# Editing a minibinder against SdhE

A phenylalanine closes the target sequence, taken from the FAD assembly factor SdhE of Rhodobacterales. It sits in a loop beside a partly helical surface, offering a binder both an aromatic ring and polar backbone atoms.

Target sequence: MKELGPKGEPRETKLRRLKLRSMRRGIKEMDLILGGFATHGLDQLSDAELAVYDEMLSESDHDMYQWASGQAAAPERFAPLIARAVEGSKLF

Starting minibinder, 92 residues: HDPNLTPAERRDREDRRTARPMLIILLNLLRRLKAKAQNPRDIRILEELQRAARRALREDLNARTLKRILRRIVRRFRAVRRRVEADAAANQ

The predicted pose of the binder on its target:
């Protein structure tokens, strides 16, 4: 079962929580990608996009790296956010 | 962790481990951008960048050299991406 954020969580509180989760990953490449995105672009996501991002952060770091590098297809609901995170990380 | 490595050697090994995954992600970004490119000059540049990235991954290069190559490819990728995206928008 995927982790869900608190019901009725204010946007500002959700952003702070998701920035912390984005910056504390289990592998270096995902630290760089998601941490960079948290710094430069996460606050540009809509509330609907943040809910999907919240869900995505419960996936394994290995899987997300495979999606970011194109070594595996991302689930459709996450593919736009993986692309947004890579672009918004400012690494590329 | 290898206790026989000096601090400098350890940093270099860790930096190489970071640069290589970034090059793999970049190859995916180059492939995707090439599929969108319409101008033959841009396609040739993207193919050159793909070859440079693949070569860097095959060779046993130190972290400084890998990072320098990565940065150079990223700069050229950004310039081409701007043109490809502008061309795509203009042809809608």
């Amino acid at each position: 079962m995927k982790e869900l954020g608190p019901k009725g969580e204010p946007r500002e509180t959700k952003l702070r929580r998701l920035k912390l989760r984005s910056m504390r990953r289990g592998i270096k490449e995902m630290d760089l990608i998601l941490g960079g995105f948290a710094t430069h672009g996460l606050d540009q996501l809509s509330d609907a996009e943040l809910a999907v991002y919240d869900e995505m952060l419960s996936e394994s770091d290995h899987d997300m790296y495979q999606w970011a590098s194109g070594q595996a297809a991302a689930p459709e609901r996450f593919a736009p956010l993986i692309a947004r995170a890579v672009e918004g990380s400012k690494l590329f | 962790h290898d206790p026989n490595l000096t601090p400098a050697e350890r940093r270099d090994r860790e930096d190489r481990r970071t640069a290589r995954p970034m090059l793999i992600i970049l190859l995916n970004l180059l492939r995707r951008l090439k599929a969108k490119a319409q101008n033959p000059r841009d396609i040739r540049i993207l193919e050159e960048l793909q070859r440079a990235a693949r070569r860097a991954l095959r060779e046993d290069l130190n972290a400084r050299t890998l990072k320098r190559i990565l940065r150079r490819i990223v700069r050229r990728f950004r310039a081409v991406r701007r043109r490809v995206e502008a061309d795509a928008a203009a042809n809608q």

All structures here are predicted, and each verdict on binding is computed from them rather than measured.

The starting binder reaches the target with two helices. On helix 1, M22, I25, L26 and L29 gather around the target's F92, while P21 rests against target E29 and Y65, and N28 hydrogen-bonds to the backbone of target A68. Helix 3 brings V74 and R78 to F92. Each candidate is made from the best design so far, the incumbent, and compared with it. Edits always refer to binder residues.

## R78->M

R78->M brings a large predicted loss. The arginine on helix 3 lies against target F92 and hydrogen-bonds to the target backbone at K90 and F92. With methionine, the binder has no reliably modelled position. Methionine is long and flexible but its side chain donates no hydrogen bonds, which suggests that the arginine's polar tip matters.

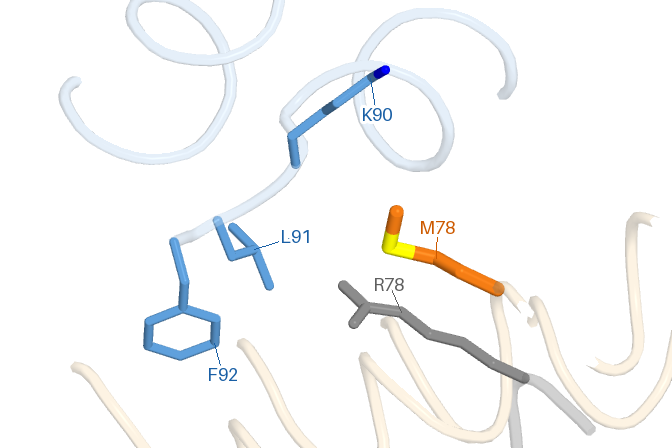
R78->M is shown near target K90, L91 and F92, with the old side chain gray, the new one orange and target residues blue. Throughout, dashed lines are the polar contacts of just the one model drawn; the discussion ignores those that don't recur across predictions.

## L26->M + N28->Y + R78->W

With L26->M + N28->Y + R78->W, computed binding goes down sharply. In the incumbent, L26 touches target F92, while N28 and R78 bond to the target backbone. Bulky aromatics probably cannot reproduce those bonds, but the new complex is too uncertain to inspect, and the edits cannot be judged separately.

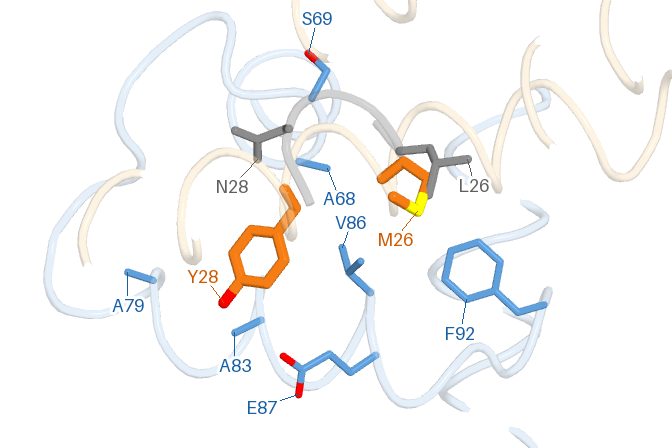
N28->Y and L26->M appear with target residues including A68, S69, V86 and F92.

## L26->K + V74->A + R78->E

The candidate carrying L26->K + V74->A + R78->E ranks far worse. All three original residues contact target F92, and no dependable arrangement emerges without them. Lysine brings charge toward the ring, alanine covers less of it, and glutamate cannot donate arginine's hydrogen bonds. Any of these could contribute.

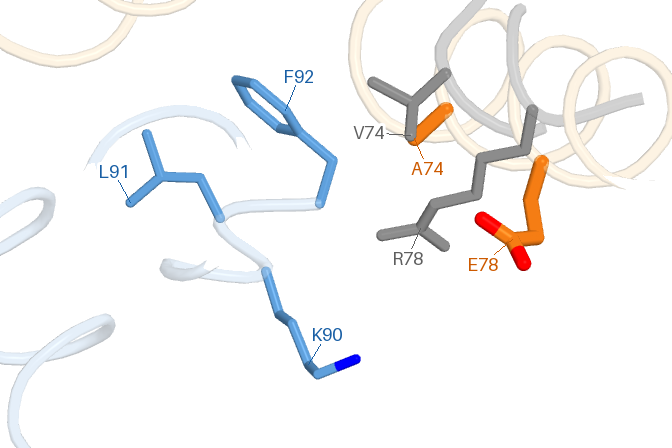
R78->E and V74->A are drawn beside target K90, L91 and F92.

## I25->N + L26->W + L29->V

The modelled interaction gets much weaker with I25->N + L26->W + L29->V. These positions form a nonpolar face on helix 1: all touch target F92, with I25 also reaching target I33, Y65 and S69, and L29 reaching target V86. The new contacts are unresolved, but making one residue polar, one larger and one shorter plausibly spoils the fit.

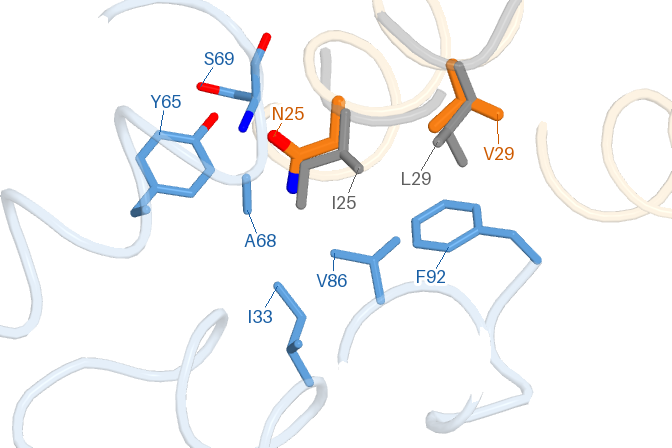
I25->N and L29->V are overlaid on the earlier pose, near target I33, Y65, V86 and F92.

## N28->V

N28->V is predicted to bind worse. On helix 1, asparagine bonds to the backbone of target A68 and touches S69 and G70, whereas valine keeps only the S69 contact.

The binder also shifts. Its P21 and I25 leave target Y65 and meet target K28 and L32, respectively. Binder I24 settles against Y65, and M22 loses target E29. The hydrogen bond, being directional, may help hold the helix in register.

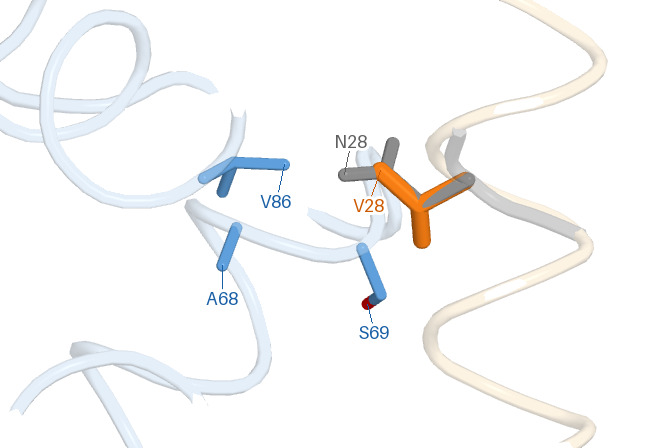
N28->V is shown near target A68, S69 and V86, with the old binder overlaid on the new pose.

## P21->L

P21->L leaves computed binding about level. Leucine keeps this helix 1 position against target E29 and Y65, and its backbone gains a hydrogen bond to Y65. Elsewhere, binder R17 forms a salt bridge with target E29, while binder E85 comes near the like-charged target E87. These effects may offset one another. The starting design remains the incumbent.

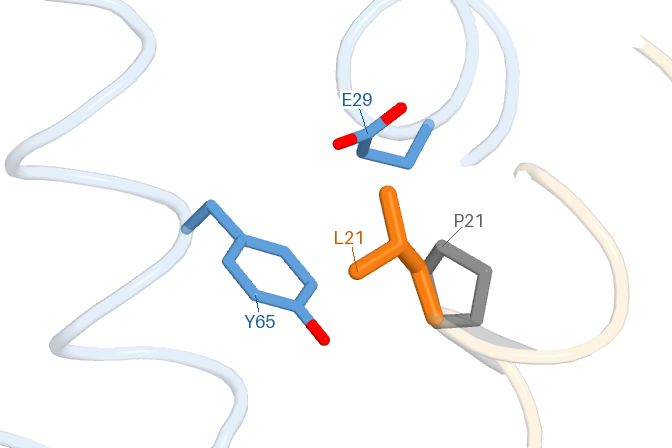
P21->L appears beside target E29 and Y65.

## I24->M + L26->G + R81->P

A large predicted loss follows I24->M + L26->G + R81->P. Beforehand, I24 only grazes target Y65, S69 and Q71, L26 sits against target F92, and R81 brushes that same residue. Afterward, the binder's placement is uncertain. Glycine removes a nonpolar side chain, and both glycine and proline can destabilize helices, so either packing or folding could suffer.

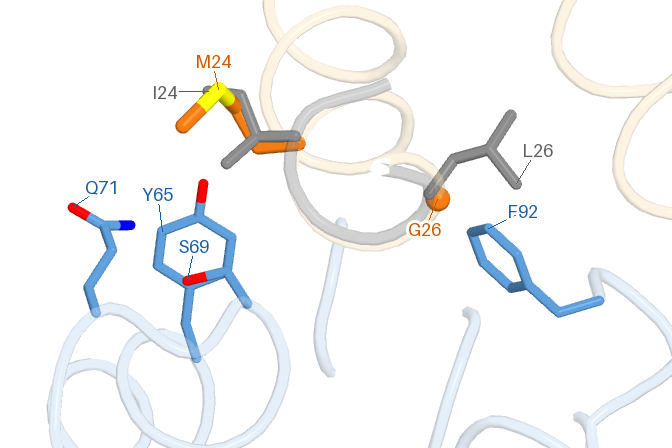
I24->M and L26->G are drawn with target Y65, S69, Q71 and F92.

## M22->L + I25->V + K36->E

M22->L + I25->V + K36->E gives a predicted gain and becomes the incumbent. All three edits lie on helix 1. Leucine keeps target F92 but gives up E29, and valine keeps target Y65, S69 and F92 but gives up I33. Position 36 has no consistent target contact before or after.

New contacts appear elsewhere: binder T18 meets target K28, the backbone of P21 bonds to target Y65, and binder F77 reaches target F92. More compact side chains may let the helices settle better, though no single edit can take the credit.

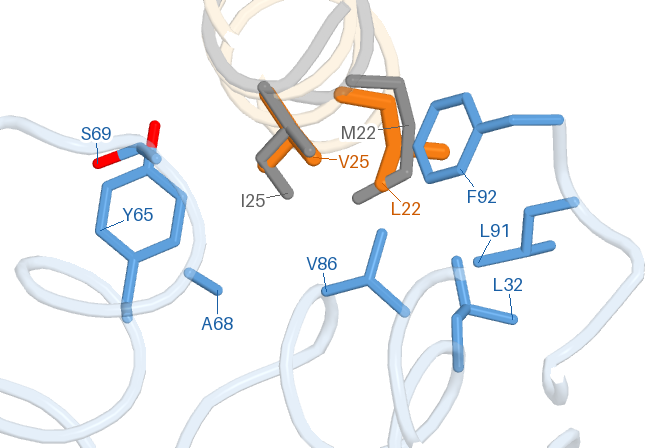
I25->V and M22->L are shown among target residues including L32, Y65, S69 and F92.

## L22->K

L22->K is predicted to bind far worse than the new incumbent. Leucine rests against target F92, and the lysine variant yields no trustworthy complex. Although the acidic target E29 is nearby, the likely cost of partly burying a charge seems to outweigh any attraction to it.

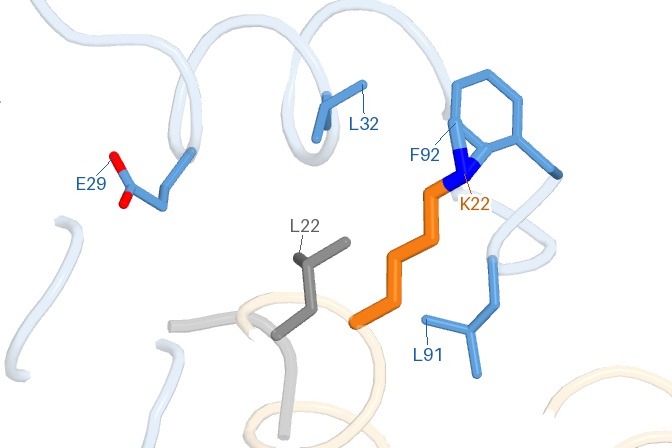
L22->K appears with target E29, L32, L91 and F92.

## R81->M

Computed binding falls steeply with R81->M. In this incumbent, R81 on helix 3 hydrogen-bonds to the backbone of target F92. Methionine's side chain cannot do so, and the candidate cannot be placed with confidence. As at position 78, the end of the target chain appears to favor a positively charged hydrogen-bond donor.

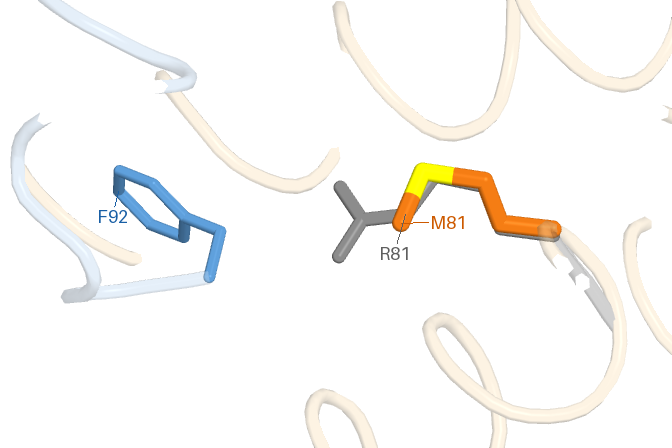
R81->M is overlaid on the earlier pose beside target F92.

## N28->Q + F77->I + R81->M

N28->Q + F77->I + R81->M ranks far worse. The edits affect N28's bond to target A68, F77's contact with target F92 and R81's bond to the F92 backbone, and no clear binding geometry remains. Because R81->M alone gives a large predicted loss, this candidate says little about its two companions.

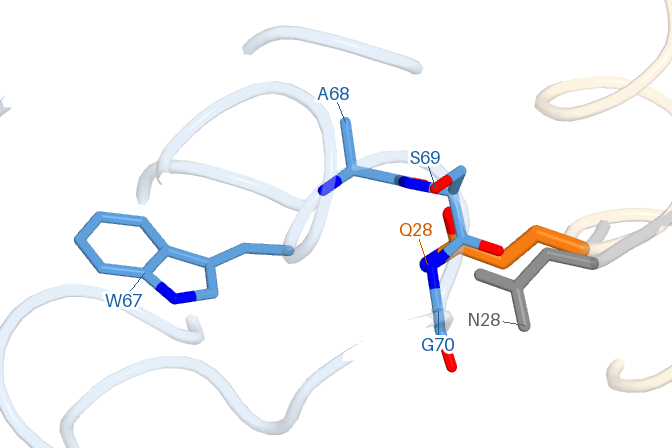
N28->Q is superimposed on the earlier pose near target W67, A68, S69 and G70.

## E85->R

The modelled interaction gets stronger with E85->R, and the edit is carried forward. Glutamate at this helix 3 position has no stable partner, whereas arginine forms a salt bridge with target E87. Binder V25 also picks up target A68. Reversing the charge plausibly turns an acidic neighbour into a useful partner, and arginine has the length to reach it.

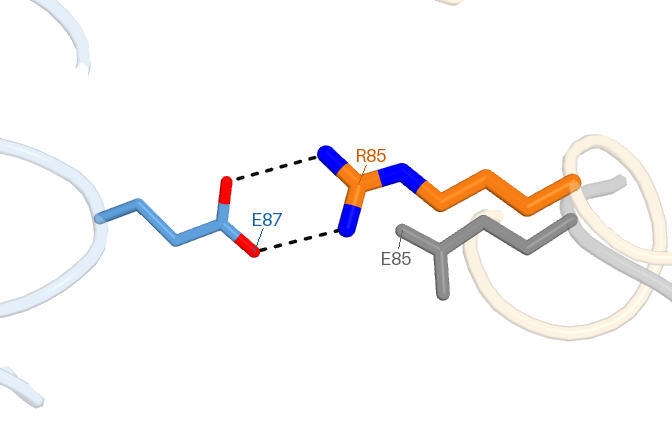
E85->R is shown with target E87.

## L22->M

L22->M ranks about the same, so the incumbent keeps leucine. Methionine retains target F92 and adds E29 and I33, while binder V25 loses target A68. A residue that touches more of the target does not necessarily improve the prediction. Taken with the lysine result, this suggests that position 22 accepts either nonpolar shape more readily than a positive charge.

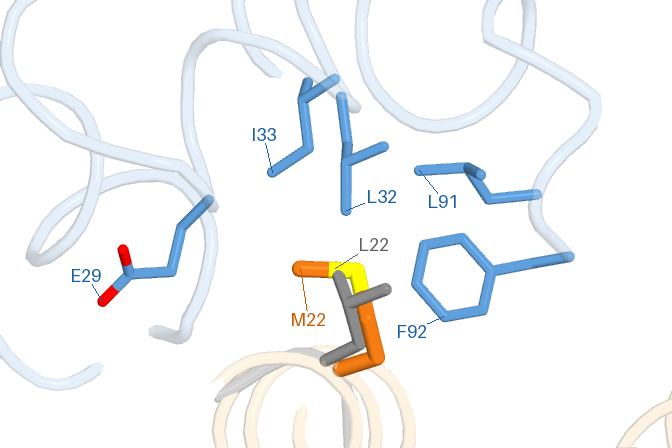
L22->M is drawn among target E29, L32, I33, L91 and F92.

## I24->F + F77->D + R78->P

I24->F + F77->D + R78->P produces a large predicted loss. I24 is peripheral, but F77 and R78 both lie against target F92. Aspartate puts charge where an aromatic ring was, and proline removes arginine's hydrogen bonds and may distort helix 3. With no credible model of the new complex, these remain possible causes.

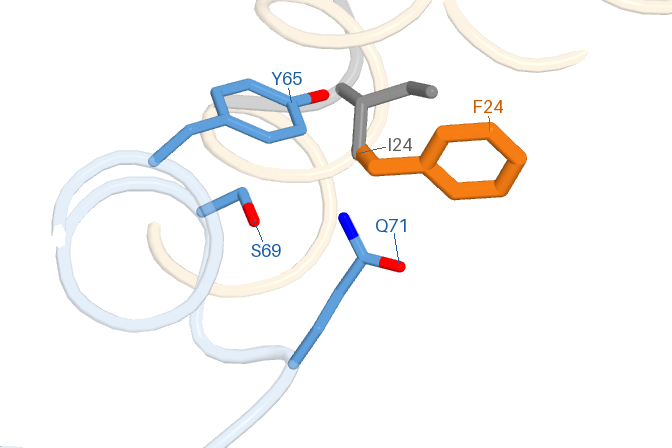
I24->F is overlaid on the earlier pose near target Y65, S69 and Q71.

## R78->E

On its own, R78->E sends computed binding far down. Arginine bonds to the target backbone at K90 and F92, while the glutamate variant finds no well-defined position. Glutamate and methionine both fare badly here, and neither side chain normally donates hydrogen bonds. That shared lack is a likelier explanation than negative charge alone.

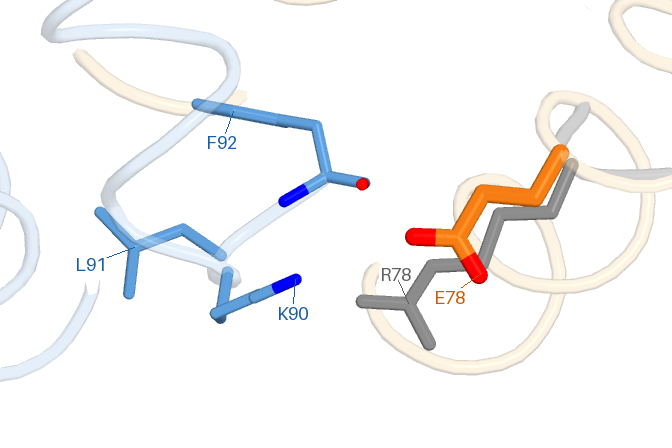
R78->E is superimposed on the earlier pose beside target K90, L91 and F92.

## P21->G

P21->G is predicted to bind better and becomes the incumbent. Glycine gives up proline's packing against target E29 and Y65 but keeps the backbone hydrogen bond to Y65, and binder L22 now reaches E29.

Leucine made little difference here in an earlier background, so side-chain bulk seems to offer little. Removing it may let helix 1 sit more comfortably, although the contacts alone do not establish why.

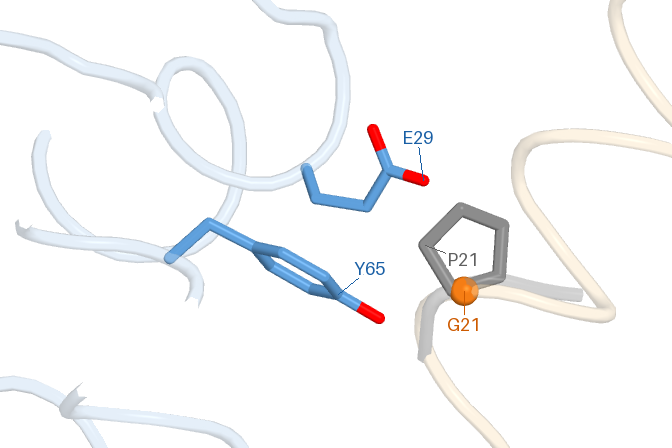
P21->G appears beside target E29 and Y65.

## R17->K + R81->M + R85->P

With R17->K + R81->M + R85->P, the modelled interaction gets much weaker. R17 only skims target E29, but R81 bonds to target F92 and R85 pairs with target E87. The new interface is uncertain. R81->M could account for the result, and proline at 85 may add to it by removing the salt bridge and straining the helix.

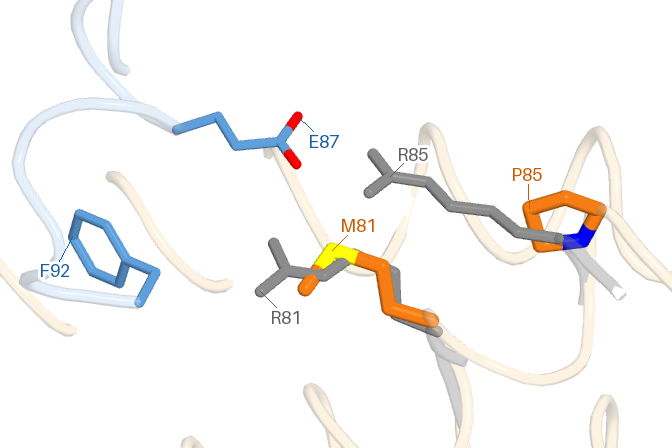
R81->M and R85->P are overlaid on the earlier pose with target E87 and F92.

## I24->T

I24->T makes no appreciable difference to predicted binding and is not kept. Threonine, like isoleucine, makes only glancing contact with target Y65, S69 and Q71. This helix 1 position probably tolerates a smaller, more polar residue because it lies at the rim.

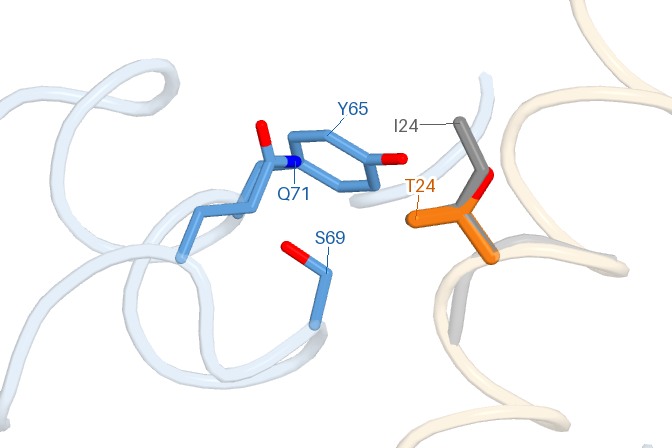
I24->T is shown near target Y65, S69 and Q71.

## The resulting design

The best design overall is the P21->G candidate, which carries P21->G + M22->L + I25->V + K36->E + E85->R relative to the start. It ranks far better than the starting design, and its interface is predicted with confidence.

Final sequence: HDPNLTPAERRDREDRRTARGLLIVLLNLLRRLKAEAQNPRDIRILEELQRAARRALREDLNARTLKRILRRIVRRFRAVRRRVRADAAANQ

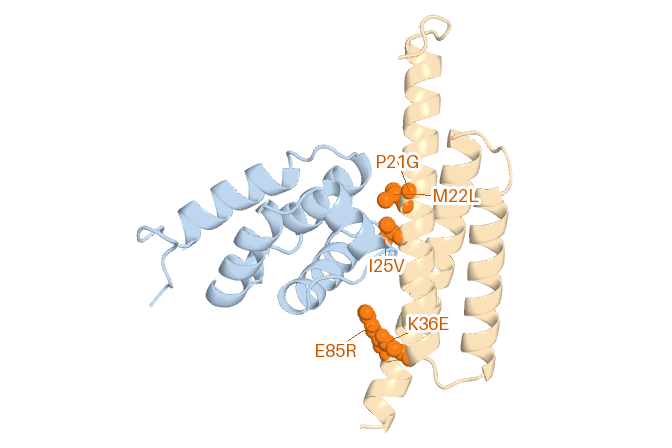
The whole final complex has the target in pale blue and the binder in pale orange, with side chains that differ from the start as orange spheres.

## What SdhE wants from a binder

The predictions favor a nonpolar cradle for target F92, built from binder L22, V25, L26 and L29 on helix 1 and V74 and F77 on helix 3. Methionine serves about as well at 22. The other positions change only in combinations, so their individual preferences are less certain.

Around this cradle, the models favor well-placed polar groups: arginines at 78 and 81 for the backbone at the target's end, arginine at 85 for target E87, and asparagine at 28 for the backbone of target A68. Glycine suits position 21, where the binder's backbone bonds to target Y65, and position 24 accepts isoleucine or threonine.

The predictions argue against lysine at 22 and against removing the hydrogen-bond donors at 28, 78 or 81. More tentatively, since the evidence comes from combined edits, they also disfavor charges or gaps elsewhere in the cradle and prolines along the contacting stretch of helix 3.